The target is a bacterial DUF4160 domain-containing protein.

Target sequence: MPTVLRVGPYRFYFYSEEGKEPPHVHVEAGEKKAKYWITPVELQKNEGFRSGERREIEQILHQNLTSILSKWNEYFKINTD

Starting nanobody, numbered sequentially along its chain: EVQLVESGGGLVQPGGSLRLSCAASGFTFKSYYQIGWVRRAPGKGEELVARVIELVDWTSYADSVKGRFTISADISKNTAYLQMNSLRVEDTAVYYCAKVVKYSSSGEPLLAYWGQGTLVTVSS

Co-folded model of the target and the binder:
Amino acid sequence: MPTVLRVGPYRFYFYSEEGKEPPHVHVEAGEKKAKYWITPVELQKNEGFRSGERREIEQILHQNLTSILSKWNEYFKINTD
Amino acid sequence: EVQLVESGGGLVQPGGSLRLSCAASGFTFKSYYQIGWVRRAPGKGEELVARVIELVDWTSYADSVKGRFTISADISKNTAYLQMNSLRVEDTAVYYCAKVVKYSSSGEPLLAYWGQGTLVTVSS
């Protein structure tokens, strides 16, 4: 599962099952995990992140939105042949 | 005022084709926006029939229209389209264009910036 971005304690990565969901990204920090949609940025699942951490994660996602989408498109094309 | 404006509806025979347009007003489409078409027919409620994200060529269709309808977006014209082929009487509805602005806790898209809709009537 490729790392898309690392910022502070947060590792953002793609976990792809296959291609019919809207673009999304996973984030982890230690044992904490979450899944976010990225068009628009919206929490889908949260395991352990507190509201302050989620606010930070969402700021990072908004600041890097276009880059994350471009990488998602690249990754998805390769893995959905 | 921020809204989406639908056009292109009309009367068409079963088996015919029609192309709907959805123009942004008061804002500019970004290639990463998710744009959708919803239809509302008497007795059937609302149905999300198609969605598109232009940047990544992602599309999604309801099973009821899959293979017959094609959604697209042209960012340079600030417009999205719904090409409807092989139309059936049950496709008769008011068609609305909207932008996905949120997801529910179950992952269902929530849409906004609805226009007044455009009526499609399929009848012999």
């Amino acid at each position: 599962m490729p790392t898309v971005l690392r910022v502070g304690p947060y590792r953002f990565y793609f976990y792809s099952e296959e291609g019919k969901e809207p673009p999304h990204v996973h984030v982890e920090a230690g044992e904490k995990k979450a899944k976010y949609w990225i068009t628009p940025v919206e929490l889908q699942k949260n395991e352990g992140f507190r509201s302050g951490e989620r606010r930070e994660i969402e700021q990072i996602l908004h600041q890097n939105l276009t880059s994350i989408l471009s990488k998602w498109n690249e990754y998805f094309k390769i893995n959905t042949d | 005022e921020v809204q989406l404006v639908e056009s292109g509806g009309g009367l068409v025979q079963p088996g015919g084709s029609l192309r709907l347009s959805c123009a942004a007003s008061g804002f500019t489409f970004k290639s990463y926006y998710q744009i959708g078409w919803v239809r509302r027919a008497p007795g059937k409620g609302e149905e999300l029939v198609a969605r598109v994200i232009e940047l990544v060529d992602w599309t999604s269709y309801a099973d009821s229209v899959k293979g017959r309808f094609t959604i697209s977006a042209d960012i340079s014209k600030n417009t999205a389209y719904l090409q409807m082929n092989s139309l059936r009487v049950e496709d008769t509805a008011v068609y609305y264009c909207a932008k996905v602005v949120k997801y529910s806790s179950s992952g269902e898209p929530l849409l906004a910036y609805w226009g007044q809709g455009t009526l499609v009537t399929v009848s012999s």

All structures and outcomes here are computed rather than measured, so read every binding effect as a prediction.

## Mutant 1

True or false: the binder mutation Q34→Y is predicted to favor binding? False; predicted binding is about the same, and the start remains the running best. In CDR1, glutamine's hydrogen bond to the target's T39 backbone gives way to ring contact with P22. New contacts from the binder's Y32 and Y103 may offset the loss.

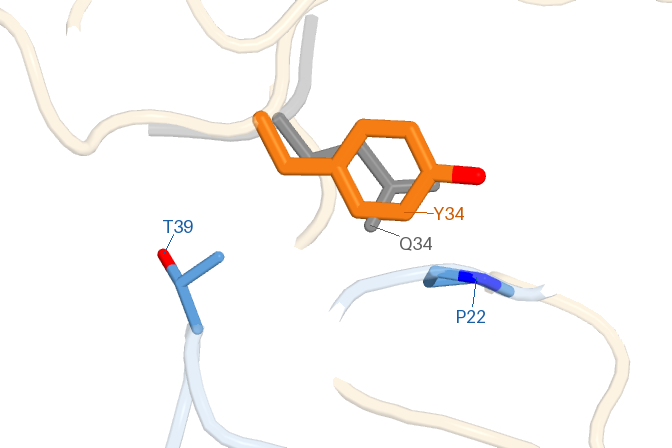
Q34→Y beside target P22 and T39, with the old side chain gray, the new one orange and target residues blue. Dashes in these pictures mark polar contacts in a single prediction; the text counts only contacts that most of the models share.

## Mutant 2

Is Q34→N + Y103→F + L110→Y predicted to bind more tightly or more loosely than the running best? More loosely. Binder Q34 and CDR3's Y103 both hydrogen-bond to the target's T39 backbone, while L110 has no stable contact. The mutant cannot be placed reliably, and no single mutation can be blamed.

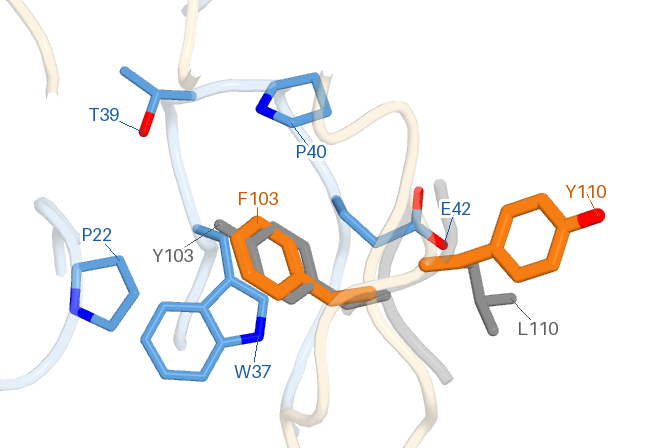
Y103→F and L110→Y, with target P22, W37, T39, P40 and E42.

## Mutant 3

Is K102→S predicted to enhance affinity, reduce it or leave it alone? To enhance it, so the mutation is kept. In CDR3, a salt bridge to target E42 becomes a hydrogen bond. The binder's neighboring Y103 gains contact with target T39 and a backbone hydrogen bond to E42, suggesting that the shorter serine lets the loop settle closer.

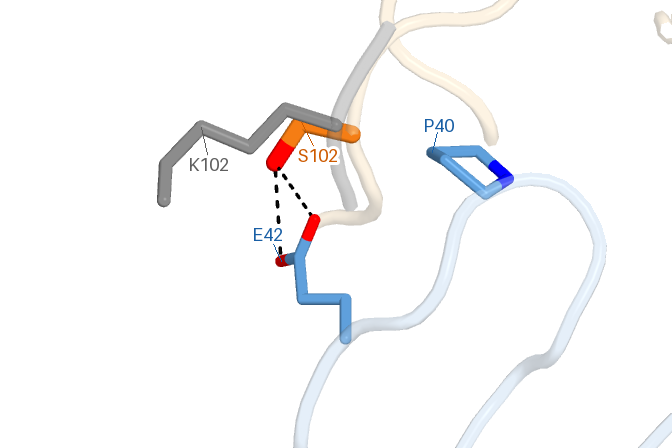
K102→S beside target P40 and E42.

## Mutant 4

Weaker or stronger: predicted binding with S105→H? Neither, and the running best stands. This CDR3 serine only grazes target Q44. Histidine hydrogen-bonds to Q44 through its backbone, which apparently adds little.

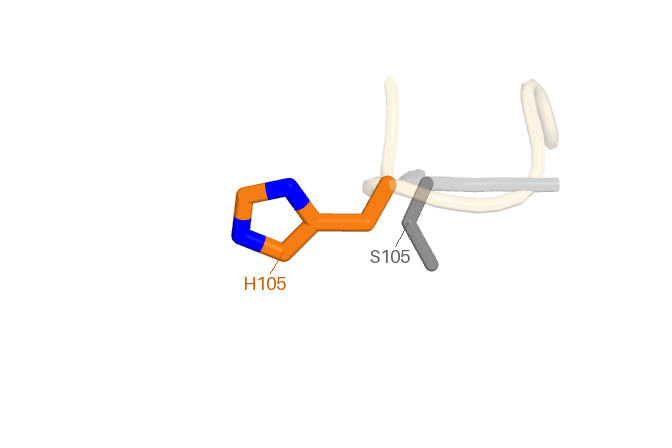
S105→H, with no target residue near enough to draw.

## Mutant 5

True or false: Y103→R is expected to favor binding? False; it is expected to disfavor it. The tyrosine lies against target W37, T39 and P40 and hydrogen-bonds to T39 and E42. The mutant has no dependable modelled position, but a flexible, charged chain plausibly suits this patch less than a flat ring does.

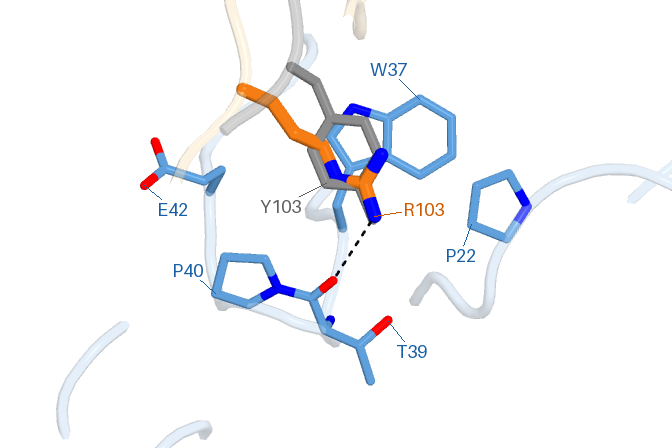
Y103→R among target P22, W37, T39, P40 and E42.

## Mutant 6

Does V56→A make modelled binding tighter or looser? Tighter, and it joins the running best. In CDR2, valine rests against target L69 and N73, whereas alanine only brushes these, P23 and W72. Binder L55 gains contact with target T66 and a backbone hydrogen bond to N73, and binder W58 reaches target P23, though Y103 loses its packing against T39. Less bulk may let the neighbors seat better.

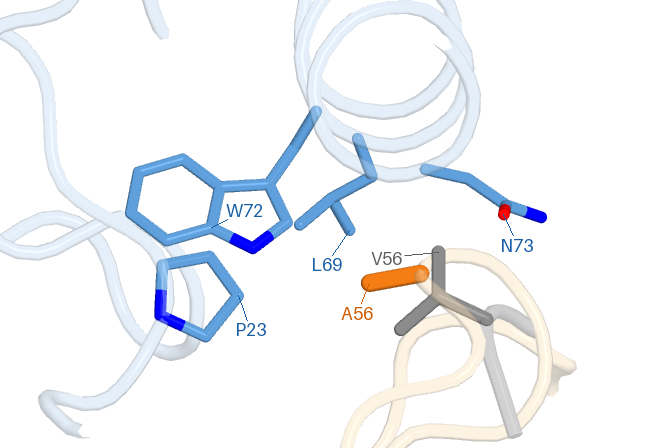
V56→A beside target P23, L69, W72 and N73.

## Mutant 7

How would you categorise Y103→N: affinity-enhancing, affinity-reducing or affinity-neutral? Affinity-reducing, by prediction. Asparagine keeps the hydrogen bonds to target T39 and E42 and still meets P22 and W37, but loses P40. Hydrogen bonding alone seems unable to replace the ring's broad surface.

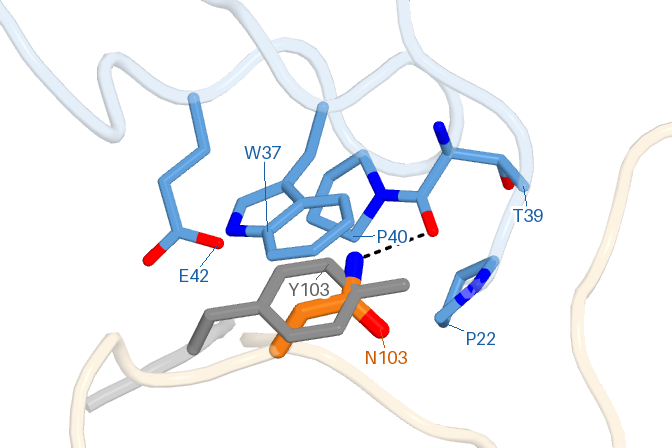
Y103→N with target P22, W37, T39, P40 and E42.

## Mutant 8

Weaker or stronger: computed binding with Y103→L? Far weaker. Leucine retains contact with target P22, W37 and P40 but loses the hydrogen bonds to T39 and E42. A new backbone bond from binder S104 to target W37 does not rescue it. Together with asparagine, this suggests that the site wants both surface coverage and hydrogen bonding.

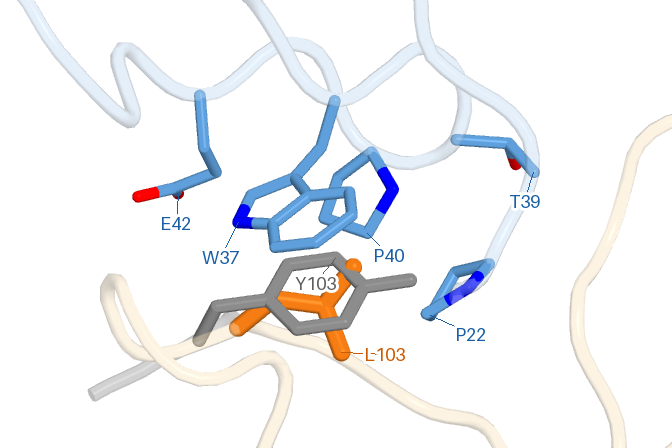
Y103→L among target P22, W37, T39, P40 and E42.

## Mutant 9

True or false: Y32→K + S105→D + S106→T improves predicted binding? False; it is predicted to be much worse. CDR1's Y32 leans on the target's helical L65, T66 and L69, while both CDR3 serines skim target Q44. Putting a charge against those leucines may be costly, but the mutations are not isolated and the mutant's placement is uncertain.

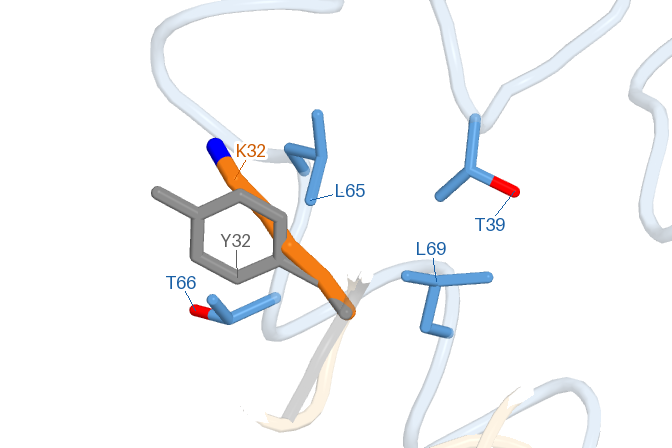
Y32→K, laid onto the earlier design's pose, with target T39, L65, T66 and L69.

## Mutant 10

Should we expect tighter or looser binding from I53→V + L55→M + A112→D? Tighter, the prediction says, and all three are carried forward. In CDR2, V53 keeps isoleucine's contacts with target P23 and T39, and M55 keeps leucine's with T66, L69 and N73. CDR3's position 112 has no steady contact before or after.

Elsewhere, binder Q34 adds a hydrogen bond to target T39, A56 meets target W72, and D57 forms a salt bridge with target K77, while Y32 loses target T66. The gain cannot be assigned to any one mutation.

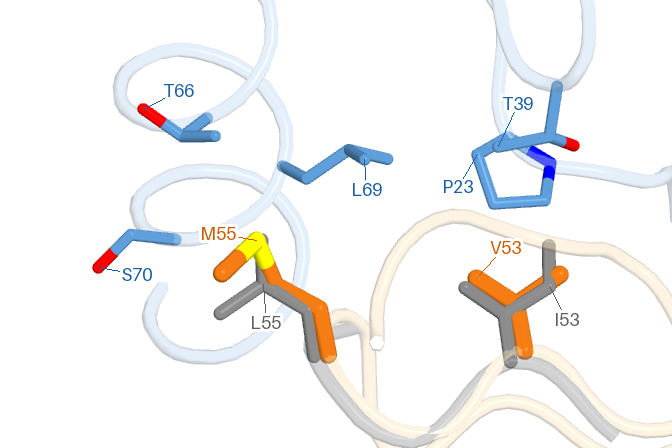
L55→M and I53→V, with target P23, T39, T66, L69 and S70.

## Mutant 11

Does W58→V + Y103→F + S106→H raise, lower or preserve predicted affinity? It lowers it sharply. CDR2's W58 covers target E21, P22 and P23 and hydrogen-bonds to the G19 and E21 backbone; binder S106 hardly reaches target Q44. No reliable complex emerges. Losing the indole along with Y103's hydroxyl could explain this, though their shares are unknown.

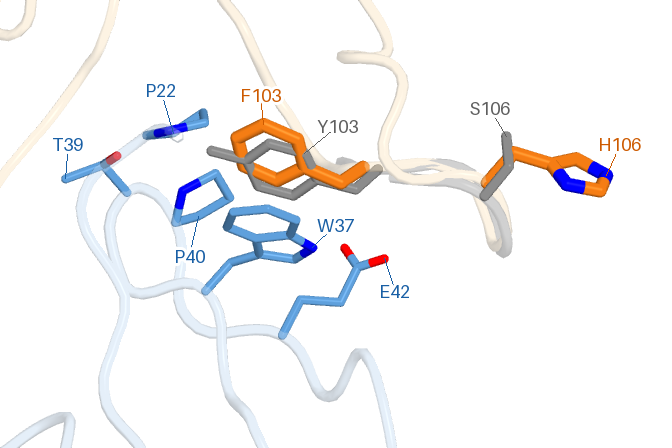
Y103→F and S106→H, laid onto the earlier design's pose, with target P22, W37, T39, P40 and E42.

## Mutant 12

Weaker or stronger: modelled binding with Y103→E? Much weaker. The mutant finds no convincing position on the target. Glutamate removes the ring that spans target P22, W37 and P40, and its negative charge may be repelled by target E42.

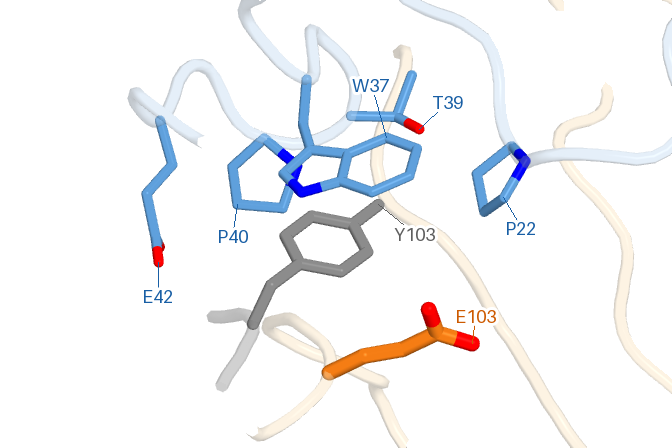
Y103→E, overlaid on the earlier design's pose, with target P22, W37, T39, P40 and E42.

## Mutant 13

True or false: Q34→L + M55→V + W58→I is predicted to help binding? False; predicted binding suffers greatly. Leucine lacks glutamine's amide for bonding to target T39, valine has less reach toward T66 and L69, and isoleucine lacks the indole that engages the target's G19–P23 loop. Any of these could matter, and the modelled complex is too uncertain to tell.

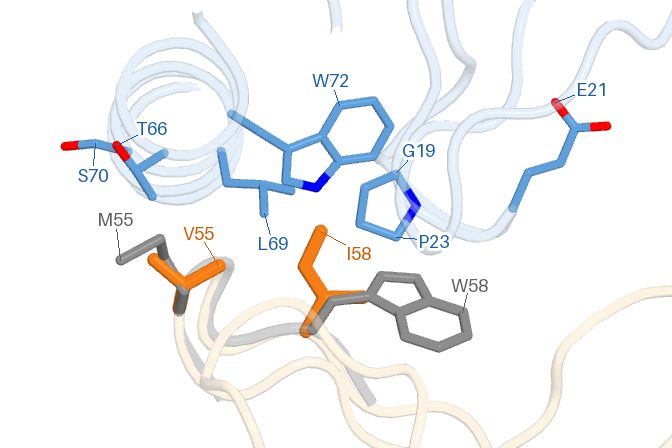
W58→I and M55→V, overlaid on the earlier design's pose, with target G19, E21, P23, T66, L69, S70 and W72.

## Mutant 14

Is the D57→G mutant predicted to hold the target more tightly or more loosely? More tightly, and it becomes the running best. This CDR2 aspartate gives up its packing and salt bridge with target K77, leaving a glycine that just brushes N73. Binder A56 gains contact with target P23, so glycine's flexibility may allow a better loop fit.

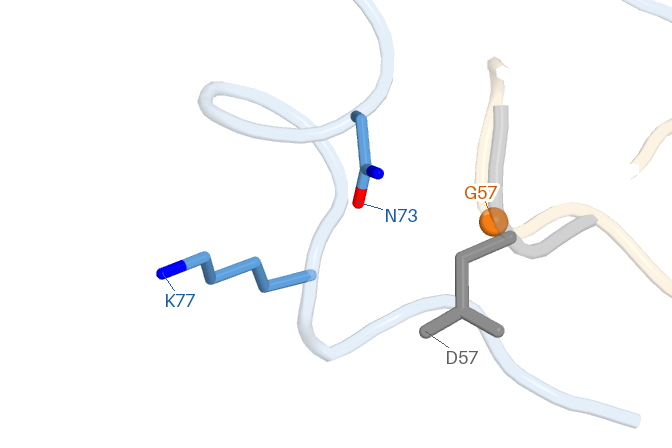
D57→G beside target N73 and K77.

## Mutant 15

Which describes Y103→W: affinity-enhancing, affinity-reducing or affinity-neutral? Roughly neutral in the prediction, so tyrosine stays. Tryptophan covers the same target residues, keeps the bond to E42, and hydrogen-bonds to the backbone of P40 instead of T39. Binder S105 loses a backbone bond to target Q44. Another large aromatic hydrogen-bond donor appears to serve about equally well.

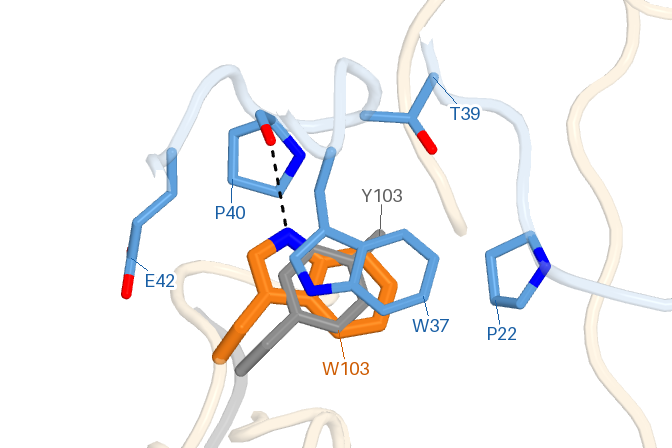
Y103→W among target P22, W37, T39, P40 and E42.

## Mutant 16

Weaker or stronger: expected binding with S104→N? Neither, and serine stays. Both residues make only glancing contact with target Q44, so this CDR3 side chain probably contributes little.

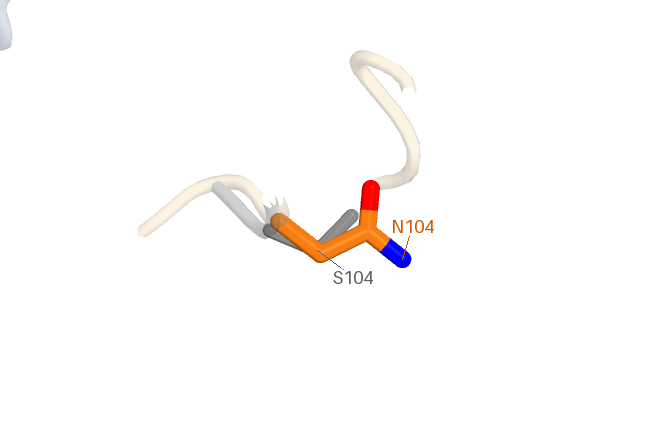
S104→N, with no target residue close enough to show.

## Mutant 17

True or false: Q34→M favors computed binding? False; it disfavors it. Methionine touches target P22 and T39 but forfeits glutamine's hydrogen bonds to T39. Binder Y103 gains a bond to T39, while S105 loses its bond to target Q44. The lost polar contacts may matter, although tyrosine's earlier tie at position 34 suggests that such a loss can be offset.

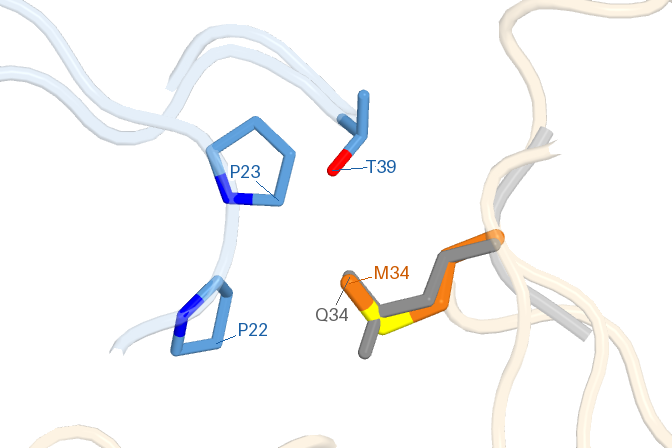
Q34→M beside target P22, P23 and T39.

## What the target wants

The overall best is mutant 14, which carries I53→V + L55→M + V56→A + D57→G + K102→S + A112→D and is predicted to bind far better than the start.

Its sequence: EVQLVESGGGLVQPGGSLRLSCAASGFTFKSYYQIGWVRRAPGKGEELVARVVEMAGWTSYADSVKGRFTISADISKNTAYLQMNSLRVEDTAVYYCAKVVSYSSSGEPLLDYWGQGTLVTVSS

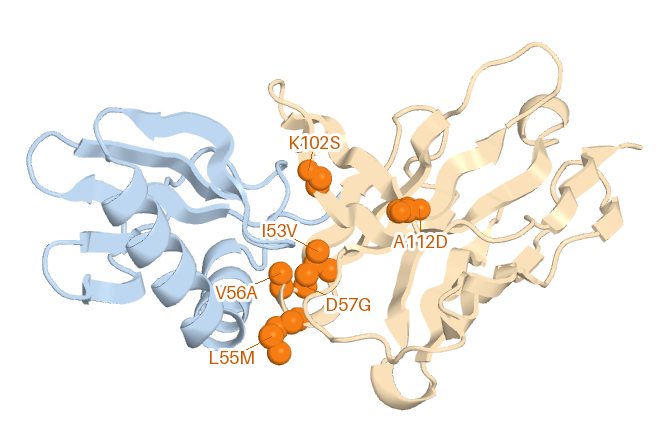
The whole final complex, with the target pale blue, the binder pale orange and side chains that differ from the start as orange spheres.

The predictions favor a large aromatic hydrogen-bond donor, tyrosine or tryptophan, at binder position 103, against target P22, W37, T39, P40 and E42. Nearby, they favor serine over lysine at 102, facing target E42, and glutamine at 34, bonding to target T39, with tyrosine tolerated there.

In the confidently modelled final interface, binder W58 covers the target's E21–P23 loop, V53 meets target P23 and T39, and Y32 and M55 offer hydrophobic surface to the target's helical L65, T66 and L69. These binder positions change only in combinations, so their individual needs are less certain. Small residues are favored at 56 and 57, while the single substitutions at 104 and 105 make little difference.

The predictions argue against charged, small or aliphatic residues at 103, methionine at 34, and combinations that strip the rings from 32 or 58. They also give no reason to protect a salt bridge for its own sake: at both 57 and 102, a smaller uncharged residue does better.